# Mutations in a minibinder against a MarR-type protein

The target was an HTH marR-type domain-containing protein from Bacillales.

Target sequence: MHLLCKEMNTAFEAQLKTSFTKVEILYHIHHRQELSQLELQHLLVLDGAAVTRHLKRLEEEGLIIRGKKEQDKRVTYIRLTESGIRELQVLSEQRQAFQDKLLREFADEEIVSLTNVLQRMSTNVKNM

Starting binder sequence: PTPEERAAARMAQLLDEMERRLAEATPNAQIEAVNERMIRLADESPDLSPADKALLRLIMQGLGVIAQLRYMDRLFDGN

The predicted pose of the binder on its target:
């Protein structure tokens, strides 16, 4: 089955030379400054083993650090390194370039209108 | 109900369900999974003609891409 959103994701990953999941992880940590591993599992809908594998790769790349707070539960928390913050700045510029290429010559109003068109097509189908 | 009325009701049901699931779908992988699942349900529906299925695929593909673009905007803007 051919899926347009998968094609868009493949193009995104090829252009940025990274996985979408890596981008998601870095941005979630950035926006919260600090993020527990459990919170990340919930945000990504991934099990602990999968998240641990991603975090190990990011830590090996020097983009994150992991640690424990002195709380009783000893929850693992994740923070960006200085290199992680710089990587996000690069990714942000690359994502903007990707989006500009993807939506070249579309106004923001046109994206809203496309949604309305699709919803109206759905309504017309219902009334057939 | 006529066969045409049954087909229309089924299409409306599938589109309502897809929109509801997409409104709840985060992260990116879940949006893809919802889109794939809903298109497969449409393709497997015995009440639908090949033309009905093609129309649903068109609408559902568009809704999936829009949901993904909205997710990317939220992710990069922060929430």
């Amino acid at each position: 089955m051919h899926l347009l959103c998968k094609e868009m994701n493949t193009a995104f990953e090829a252009q940025l030379k990274t996985s979408f999941t890596k981008v998601e992880i870095l941005y979630h940590i950035h926006h919260r400054q600090e993020l527990s591993q459990l919170e990340l599992q919930h945000l990504l809908v991934l099990d602990g083993a999968a998240v641990t594998r991603h975090l190990k790769r990011l830590e090996e790349e020097g983009l994150i650090i992991r640690g424990k707070k002195e709380q009783d539960k000893r929850v693992t928390y994740i923070r960006l390194t200085e290199s992680g913050i710089r990587e996000l700045q690069v990714l942000s510029e690359q994502r903007q370039a990707f989006q500009d290429k993807l939506l070249r010559e579309f106004a923001d109003e046109e994206i809203v209108s496309l949604t309305n068109v699709l919803q109206r097509m759905s309504t017309n189908v219902k009334n057939m | 109900p006529t066969p045409e009325e049954r087909a229309a009701a089924r299409m409306a049901q599938l589109l309502d369900e897809m929109e509801r699931r997409l409104a709840e779908a985060t992260p990116n992988a879940q949006i893809e999974a919802v889109n794939e699942r809903m298109i497969r349900l449409a393709d497997e529906s015995p009440d639908l003609s090949p033309a009905d299925k093609a129309l649903l695929r068109l609408i559902m593909q568009g809704l999936g891409v829009i949901a993904q673009l909205r997710y990317m905007d939220r992710l990069f803007d922060g929430n």

All structures and outcomes here were predicted rather than measured, and real binding may differ.

## Glu36 to Leu

Mutating Glu36 to Leu, in the binder's second helix, left the prediction essentially unchanged. Glutamate had only grazed target Met1 and Leu3, whereas leucine rested against Met1. This nonpolar contact brought no clear advantage, and the starting design remained the incumbent, the best design so far.

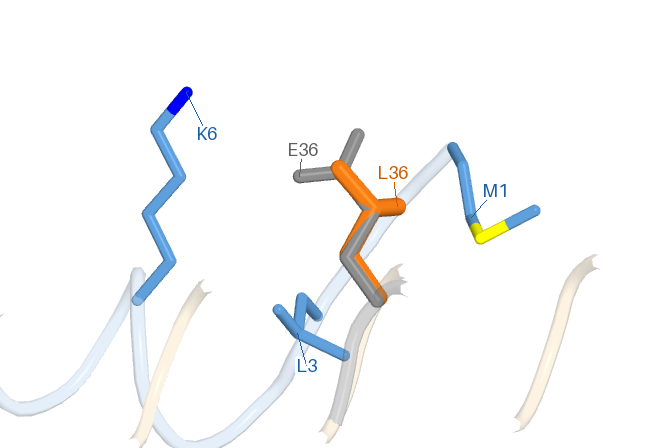
Binder Glu36 to Leu, with the old side chain in gray, the new one in orange, and target Met1, Leu3 and Lys6 in blue. Only one of the repeated predictions is pictured each time, with dashes for its possible hydrogen bonds; the discussion ignores those that don't recur across predictions.

## Asn35 to Ser and Asp73 to Asn

Asn35 to Ser in the binder's second helix, paired with Asp73 to Asn in its third, was predicted to be neutral. The shorter serine still reached target Leu3 but not Cys5, and the salt bridge from position 73 to target Arg95 became a hydrogen bond. Binder Gln68 also lost its hydrogen bond to target Asn9. These interactions appeared dispensable, but neither mutation was kept.

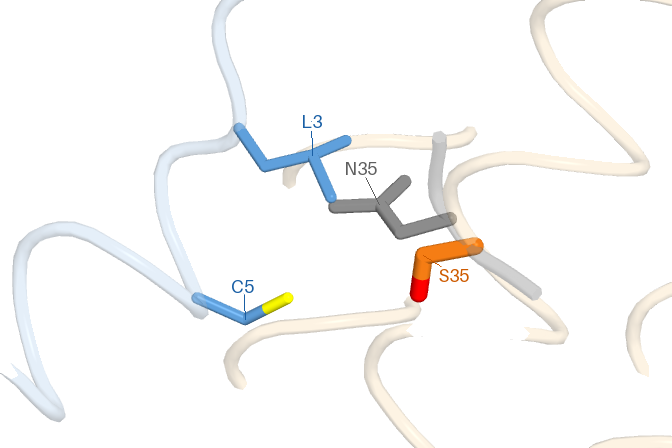
Binder Asn35 to Ser beside target Leu3 and Cys5.

## Arg70 to Glu and Leu75 to Lys

Combining Arg70 to Glu and Leu75 to Lys in the binder's third helix gave a predicted loss. Arg70 had scarcely met target Thr115, while Leu75 had lain against target Glu24 and Tyr27 and made a backbone hydrogen bond to His31. The variant could not be placed reliably on the target, so its contacts were unknown. Replacing a packed leucine with a charged residue was a plausible cause, although the mutations were not separated.

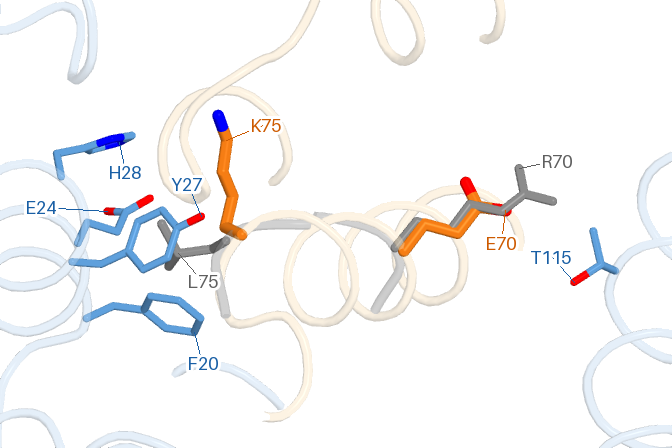
Binder Arg70 to Glu and Leu75 to Lys, with target Phe20, Glu24, Tyr27, His28 and Thr115.

## Pro27 to Ser

In the loop between the binder's first two helices, Pro27 to Ser made no appreciable predicted difference. Proline had touched target Leu44 and Val45. Serine stayed against Leu44 and hydrogen-bonded to its backbone, while binder Gln30 took up the Val45 contact. The exchange seemed even, and the incumbent stood.

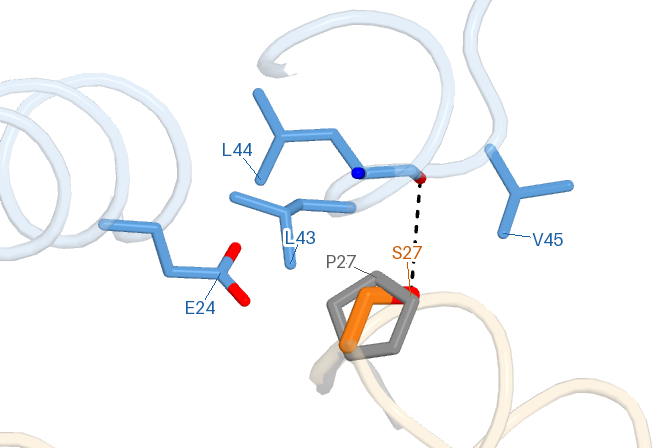
Binder Pro27 to Ser near target Leu43, Leu44 and Val45.

## Met72 to Trp

Met72 to Trp, in the binder's third helix, produced a predicted gain. Methionine had contacted target Phe12, Phe20 and Arg95; tryptophan kept both phenylalanines and reached Met8 and Phe98 in place of Arg95. Binder Leu75 and Phe76 also settled against target Phe20. The broad indole ring probably filled this aromatic patch more fully, outweighing costs that included the salt bridge from binder Asp73 to target Arg95. This variant became the incumbent.

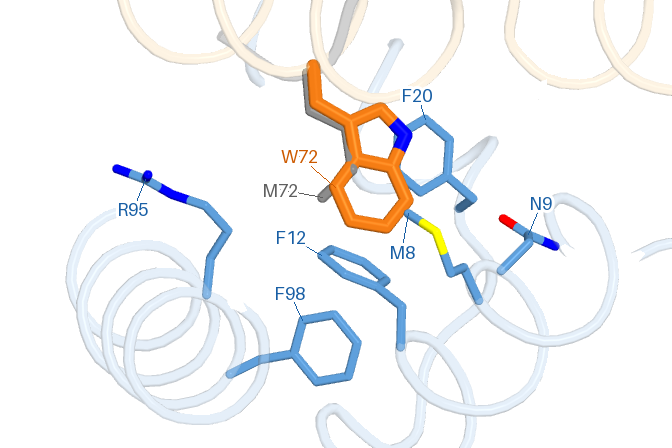
Binder Met72 to Trp among target Met8, Phe12, Phe20, Arg95 and Phe98.

## Phe76 to Leu

One turn further along the binder helix, Phe76 to Leu brought a predicted loss. The ring had spanned target Phe12, Phe20, Tyr27 and Arg95, but leucine reached only Ser92 and Arg95. Neighboring binder Leu75 also let go of target Glu24, His28 and His31. A restored salt bridge between binder Asp73 and target Arg95 apparently could not replace the aromatic packing, and Phe76 stayed.

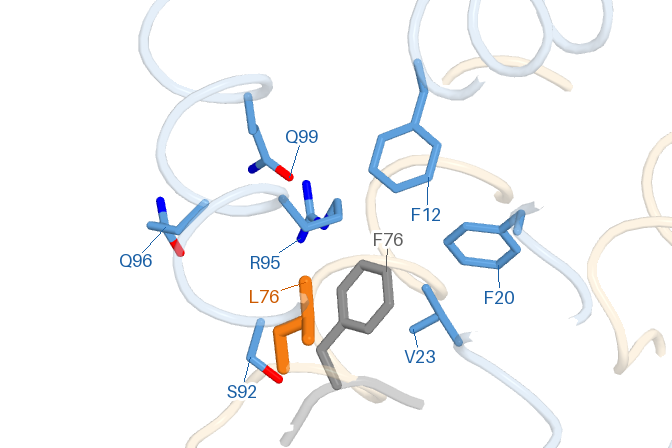
Binder Phe76 to Leu, with target Phe12, Phe20, Ser92 and Arg95.

## Ile39 to Ala

The variant carrying Ile39 to Ala, in the binder's second helix, was predicted to be level with the incumbent. Alanine gave up isoleucine's contact with target Met1, while binder Glu36 formed a salt bridge with target Lys6. Either the contact at the chain's tip mattered little or the bridge compensated. Isoleucine was retained.

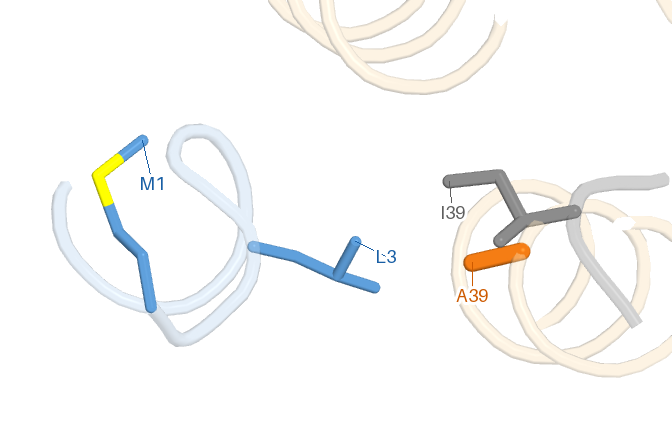
Binder Ile39 to Ala beside target Met1 and Leu3.

## Leu55 to Met

Changing Leu55 to Met in the binder's third helix yielded neither a predicted gain nor a loss. Methionine preserved leucine's contact with target Val125 and extended to Met128. Either nonpolar side chain seemed adequate, and the mutation was not carried forward.

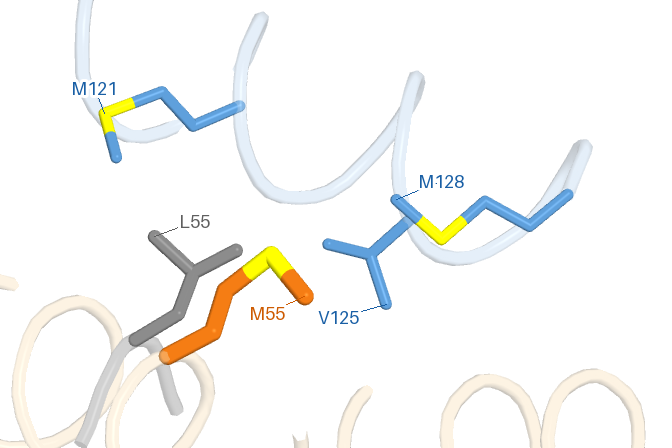
Binder Leu55 to Met, with target Met121, Val125 and Met128.

## Glu32 to Ile

A predicted gain followed from Glu32 to Ile in the binder's second helix. In the incumbent, glutamate had leaned on target Cys5 and Lys6 without forming a salt bridge to the lysine. Isoleucine touched both and added Asn9. The site seemed to reward packing more than charge, perhaps because a carboxylate is costly to remove from water. Ile32 joined Trp72 in the incumbent.

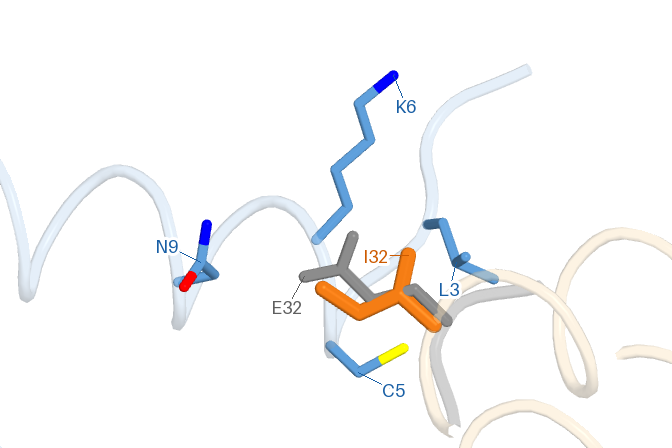
Binder Glu32 to Ile near target Cys5, Lys6 and Asn9.

## Asp52 to Gln and Gln61 to Asn

Together, Asp52 to Gln and Gln61 to Asn in the binder's third helix gave a predicted gain. Position 52 had no persistent target contact before or after. Asn61 preserved glutamine's hydrogen bonds to the backbone of target His2 and Leu4 and its packing against Leu4, but no longer touched Leu3. The contacts did not explain the gain, and neither mutation could be credited alone. Both were carried forward.

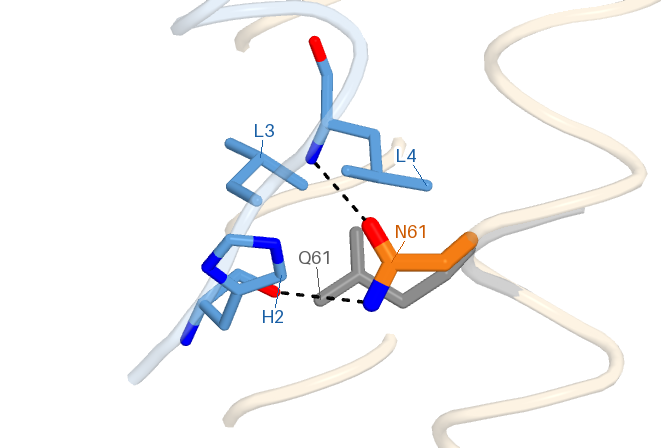
Binder Gln61 to Asn alongside target His2, Leu3 and Leu4.

## Ile66 to His

Ile66 to His, in the binder's third helix, left the prediction about where it was. Both side chains lay against target Thr115, whose small, partly polar side chain may suit either neighbor. The incumbent kept isoleucine.

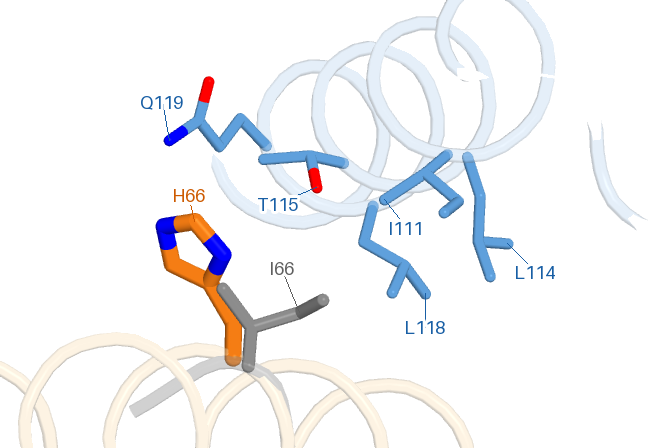
Binder Ile66 to His, with target Leu114, Thr115 and Leu118.

## Pro27 to Thr, Leu41 to Glu and Gln68 to Lys

Pro27 to Thr in the binder's loop, Leu41 to Glu in its second helix and Gln68 to Lys in its third amounted to a predicted loss. Threonine kept the contacts with target Leu44 and Val45, and position 41 made no lasting contact in either form. Lys68 still touched target Cys5 and Met8 but lacked glutamine's hydrogen bond to the Cys5 backbone, and binder Val65 lost contact with that cysteine. This suggested trouble at position 68 without isolating it. All three mutations were discarded.

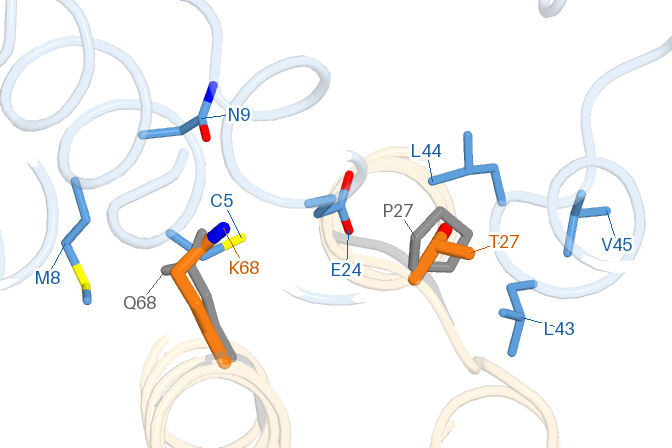
Binder Pro27 to Thr and Gln68 to Lys, with target Cys5, Met8, Leu44 and Val45.

## Asn61 to Glu

The predicted effect of Asn61 to Glu, in the binder's third helix, was neutral. Glutamate kept a hydrogen bond to the backbone of target Leu4, lost the one to His2 and shifted its packing to Leu3. Binder Arg57 bonded to the target His2 backbone instead, possibly making up the difference. Asn61 remained.

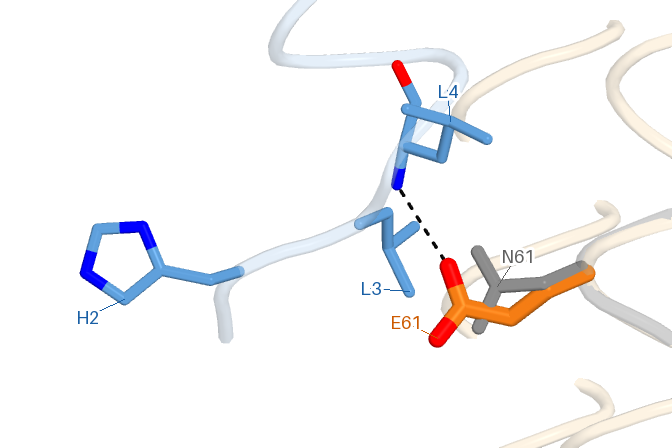
Binder Asn61 to Glu beside target His2, Leu3 and Leu4.

## Met18 to Phe, Pro27 to Thr and Tyr71 to Ile

Met18 to Phe in the binder's first helix, Pro27 to Thr in its loop and Tyr71 to Ile in its third helix resulted in a predicted gain. Position 18 had no stable target contact either way, threonine held target Leu44 but not Val45, and isoleucine gave up tyrosine's hydrogen bond and packing with target Glu24.

Elsewhere, binder Ile31, Ile39 and Leu55 gained contacts with target Cys5, Leu3 and Val125, respectively. The helices may have seated better, since the mutated residues' own contacts offered no explanation. The three mutations entered the incumbent together, their individual effects unresolved.

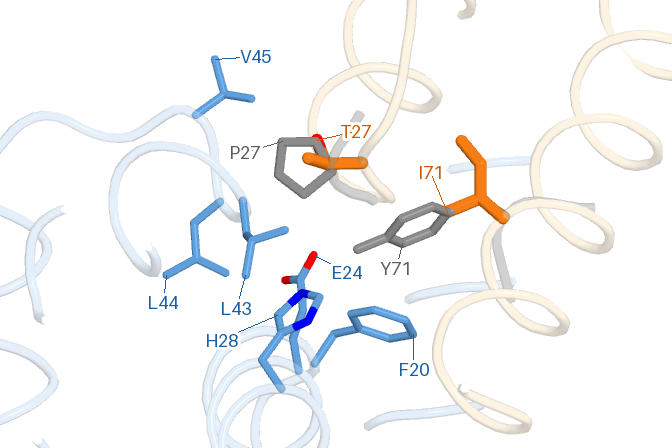
Binder Pro27 to Thr and Tyr71 to Ile, with target Phe20, Glu24, Leu44 and Val45.

## Trp72 to Lys

Trp72 to Lys, in the binder's third helix, caused a large predicted loss. Lysine retained target Phe20 and met Arg95, with a backbone hydrogen bond, but abandoned Met8, Phe12 and Phe98. A slender, charged side chain was presumably a poor match for this hydrophobic patch, consistent with tryptophan's earlier advantage over methionine. Trp72 was kept.

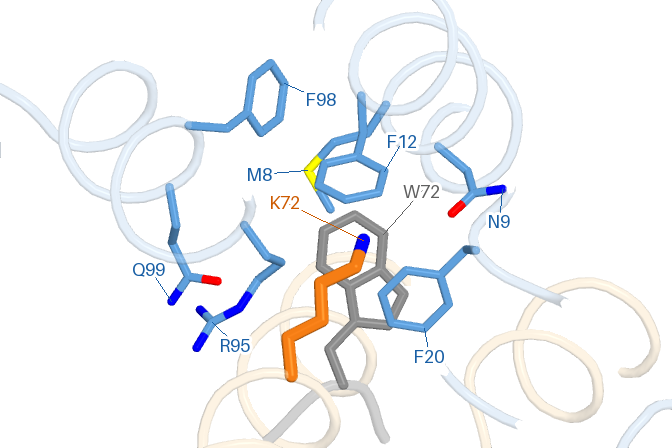
Binder Trp72 to Lys among target Met8, Phe12, Phe20, Arg95 and Phe98.

## Leu55 to Tyr

With Leu55 to Tyr in the binder's third helix, the prediction held steady. Tyrosine added target Met121 to the existing Val125 contact, while binder Ala8 and Leu15 lost touch with target Met128 and Lys126, respectively. As with methionine, longer reach offered no net benefit, and leucine stayed.

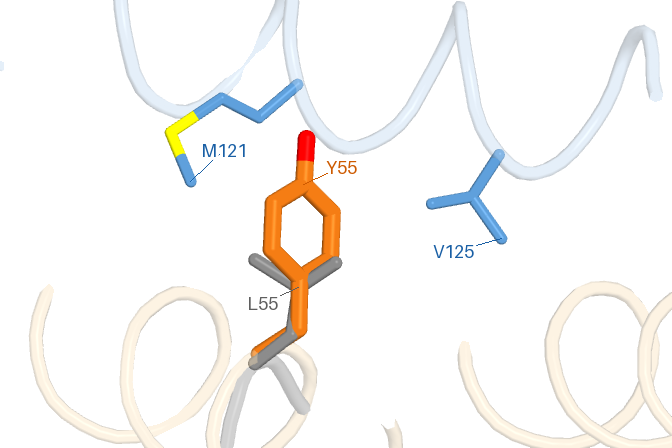
Binder Leu55 to Tyr near target Met121 and Val125.

## Gln68 to Lys

Made alone, Gln68 to Lys in the binder's third helix led to a large predicted loss. Lysine kept the contact with target Cys5, this time including the hydrogen bond to its backbone, and also touched Met8. However, binder Ile31 and Val65 both came away from target Cys5, and binder Phe76 from target Gln99. A missing hydrogen bond therefore could not explain both Lys68 variants. More likely, the long, charged side chain disturbed the packing around the cysteine. Glutamine was retained.

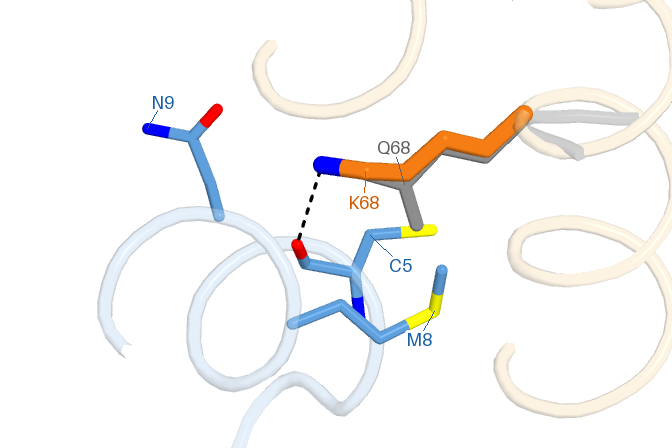
Binder Gln68 to Lys beside target Cys5, Met8 and Asn9.

## Asp16 to Glu

Asp16 to Glu, in the binder's first helix, brought no clear predicted change. Aspartate's salt bridge with target Lys126 gave way to simple packing, suggesting that this charge pair contributed little. The incumbent was unchanged.

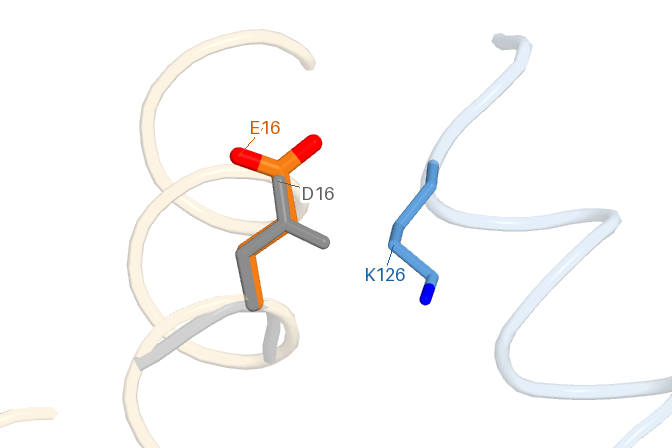
Binder Asp16 to Glu next to target Lys126.

## Thr27 to Glu, Glu36 to Leu and Phe76 to Ile

Thr27 to Glu in the binder's loop, Glu36 to Leu in its second helix and Phe76 to Ile in its third produced a large predicted loss. Glu27 left target Leu44 for Leu43 and a hydrogen bond to His28, and Leu36 added target Met1 to its Leu3 contact. Ile76 touched only target Arg95 and Gln96, forfeiting Phe12, Phe20, Tyr27 and Gln99. Because Leu36 had earlier been neutral and Leu76 unfavorable, removal of the ring was a likely contributor, though Glu27 could have shared responsibility. None of the mutations was kept.

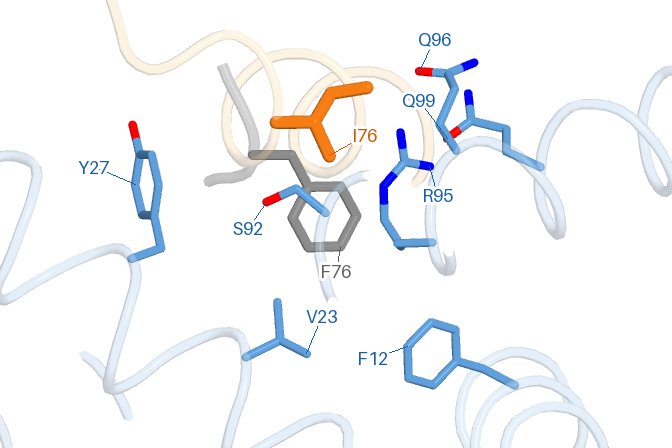
Binder Phe76 to Ile, with target Phe12, Tyr27, Arg95, Gln96 and Gln99.

## The final design and the target's preferences

The best design carried Met18 to Phe, Pro27 to Thr, Glu32 to Ile, Asp52 to Gln, Gln61 to Asn, Tyr71 to Ile and Met72 to Trp. It represented a large predicted gain over the start, with a confidently modelled interface.

Final binder sequence: PTPEERAAARMAQLLDEFERRLAEATTNAQIIAVNERMIRLADESPDLSPAQKALLRLIMNGLGVIAQLRIWDRLFDGN

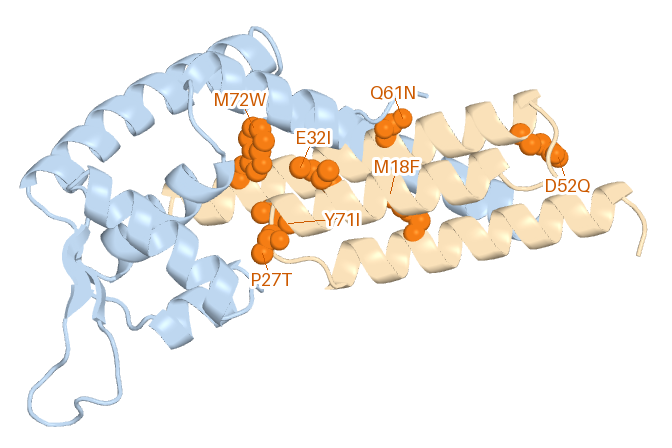
The final complex, with the target in pale blue, the binder in pale orange and side chains that differ from the start as orange spheres.

The predictions favored large aromatic side chains at binder positions 72 and 76: tryptophan against target Met8, Phe12, Phe20 and Phe98, and phenylalanine against target Phe12, Phe20 and Tyr27, with binder Leu75 alongside. Around target Cys5 they favored uncharged binder residues, namely Ile32 and Gln68, accompanied by Ile31 and Val65. Binder position 61 accommodated several polar side chains, each hydrogen-bonding to the target's N-terminal backbone.

Binder positions 16, 36, 39, 55 and 66 tolerated the single mutations tried, and individual salt bridges appeared to count for little. The predictions argued against lysine at binder position 68 or 72, against a smaller aliphatic residue at 76 and, less certainly, against a charge at 75.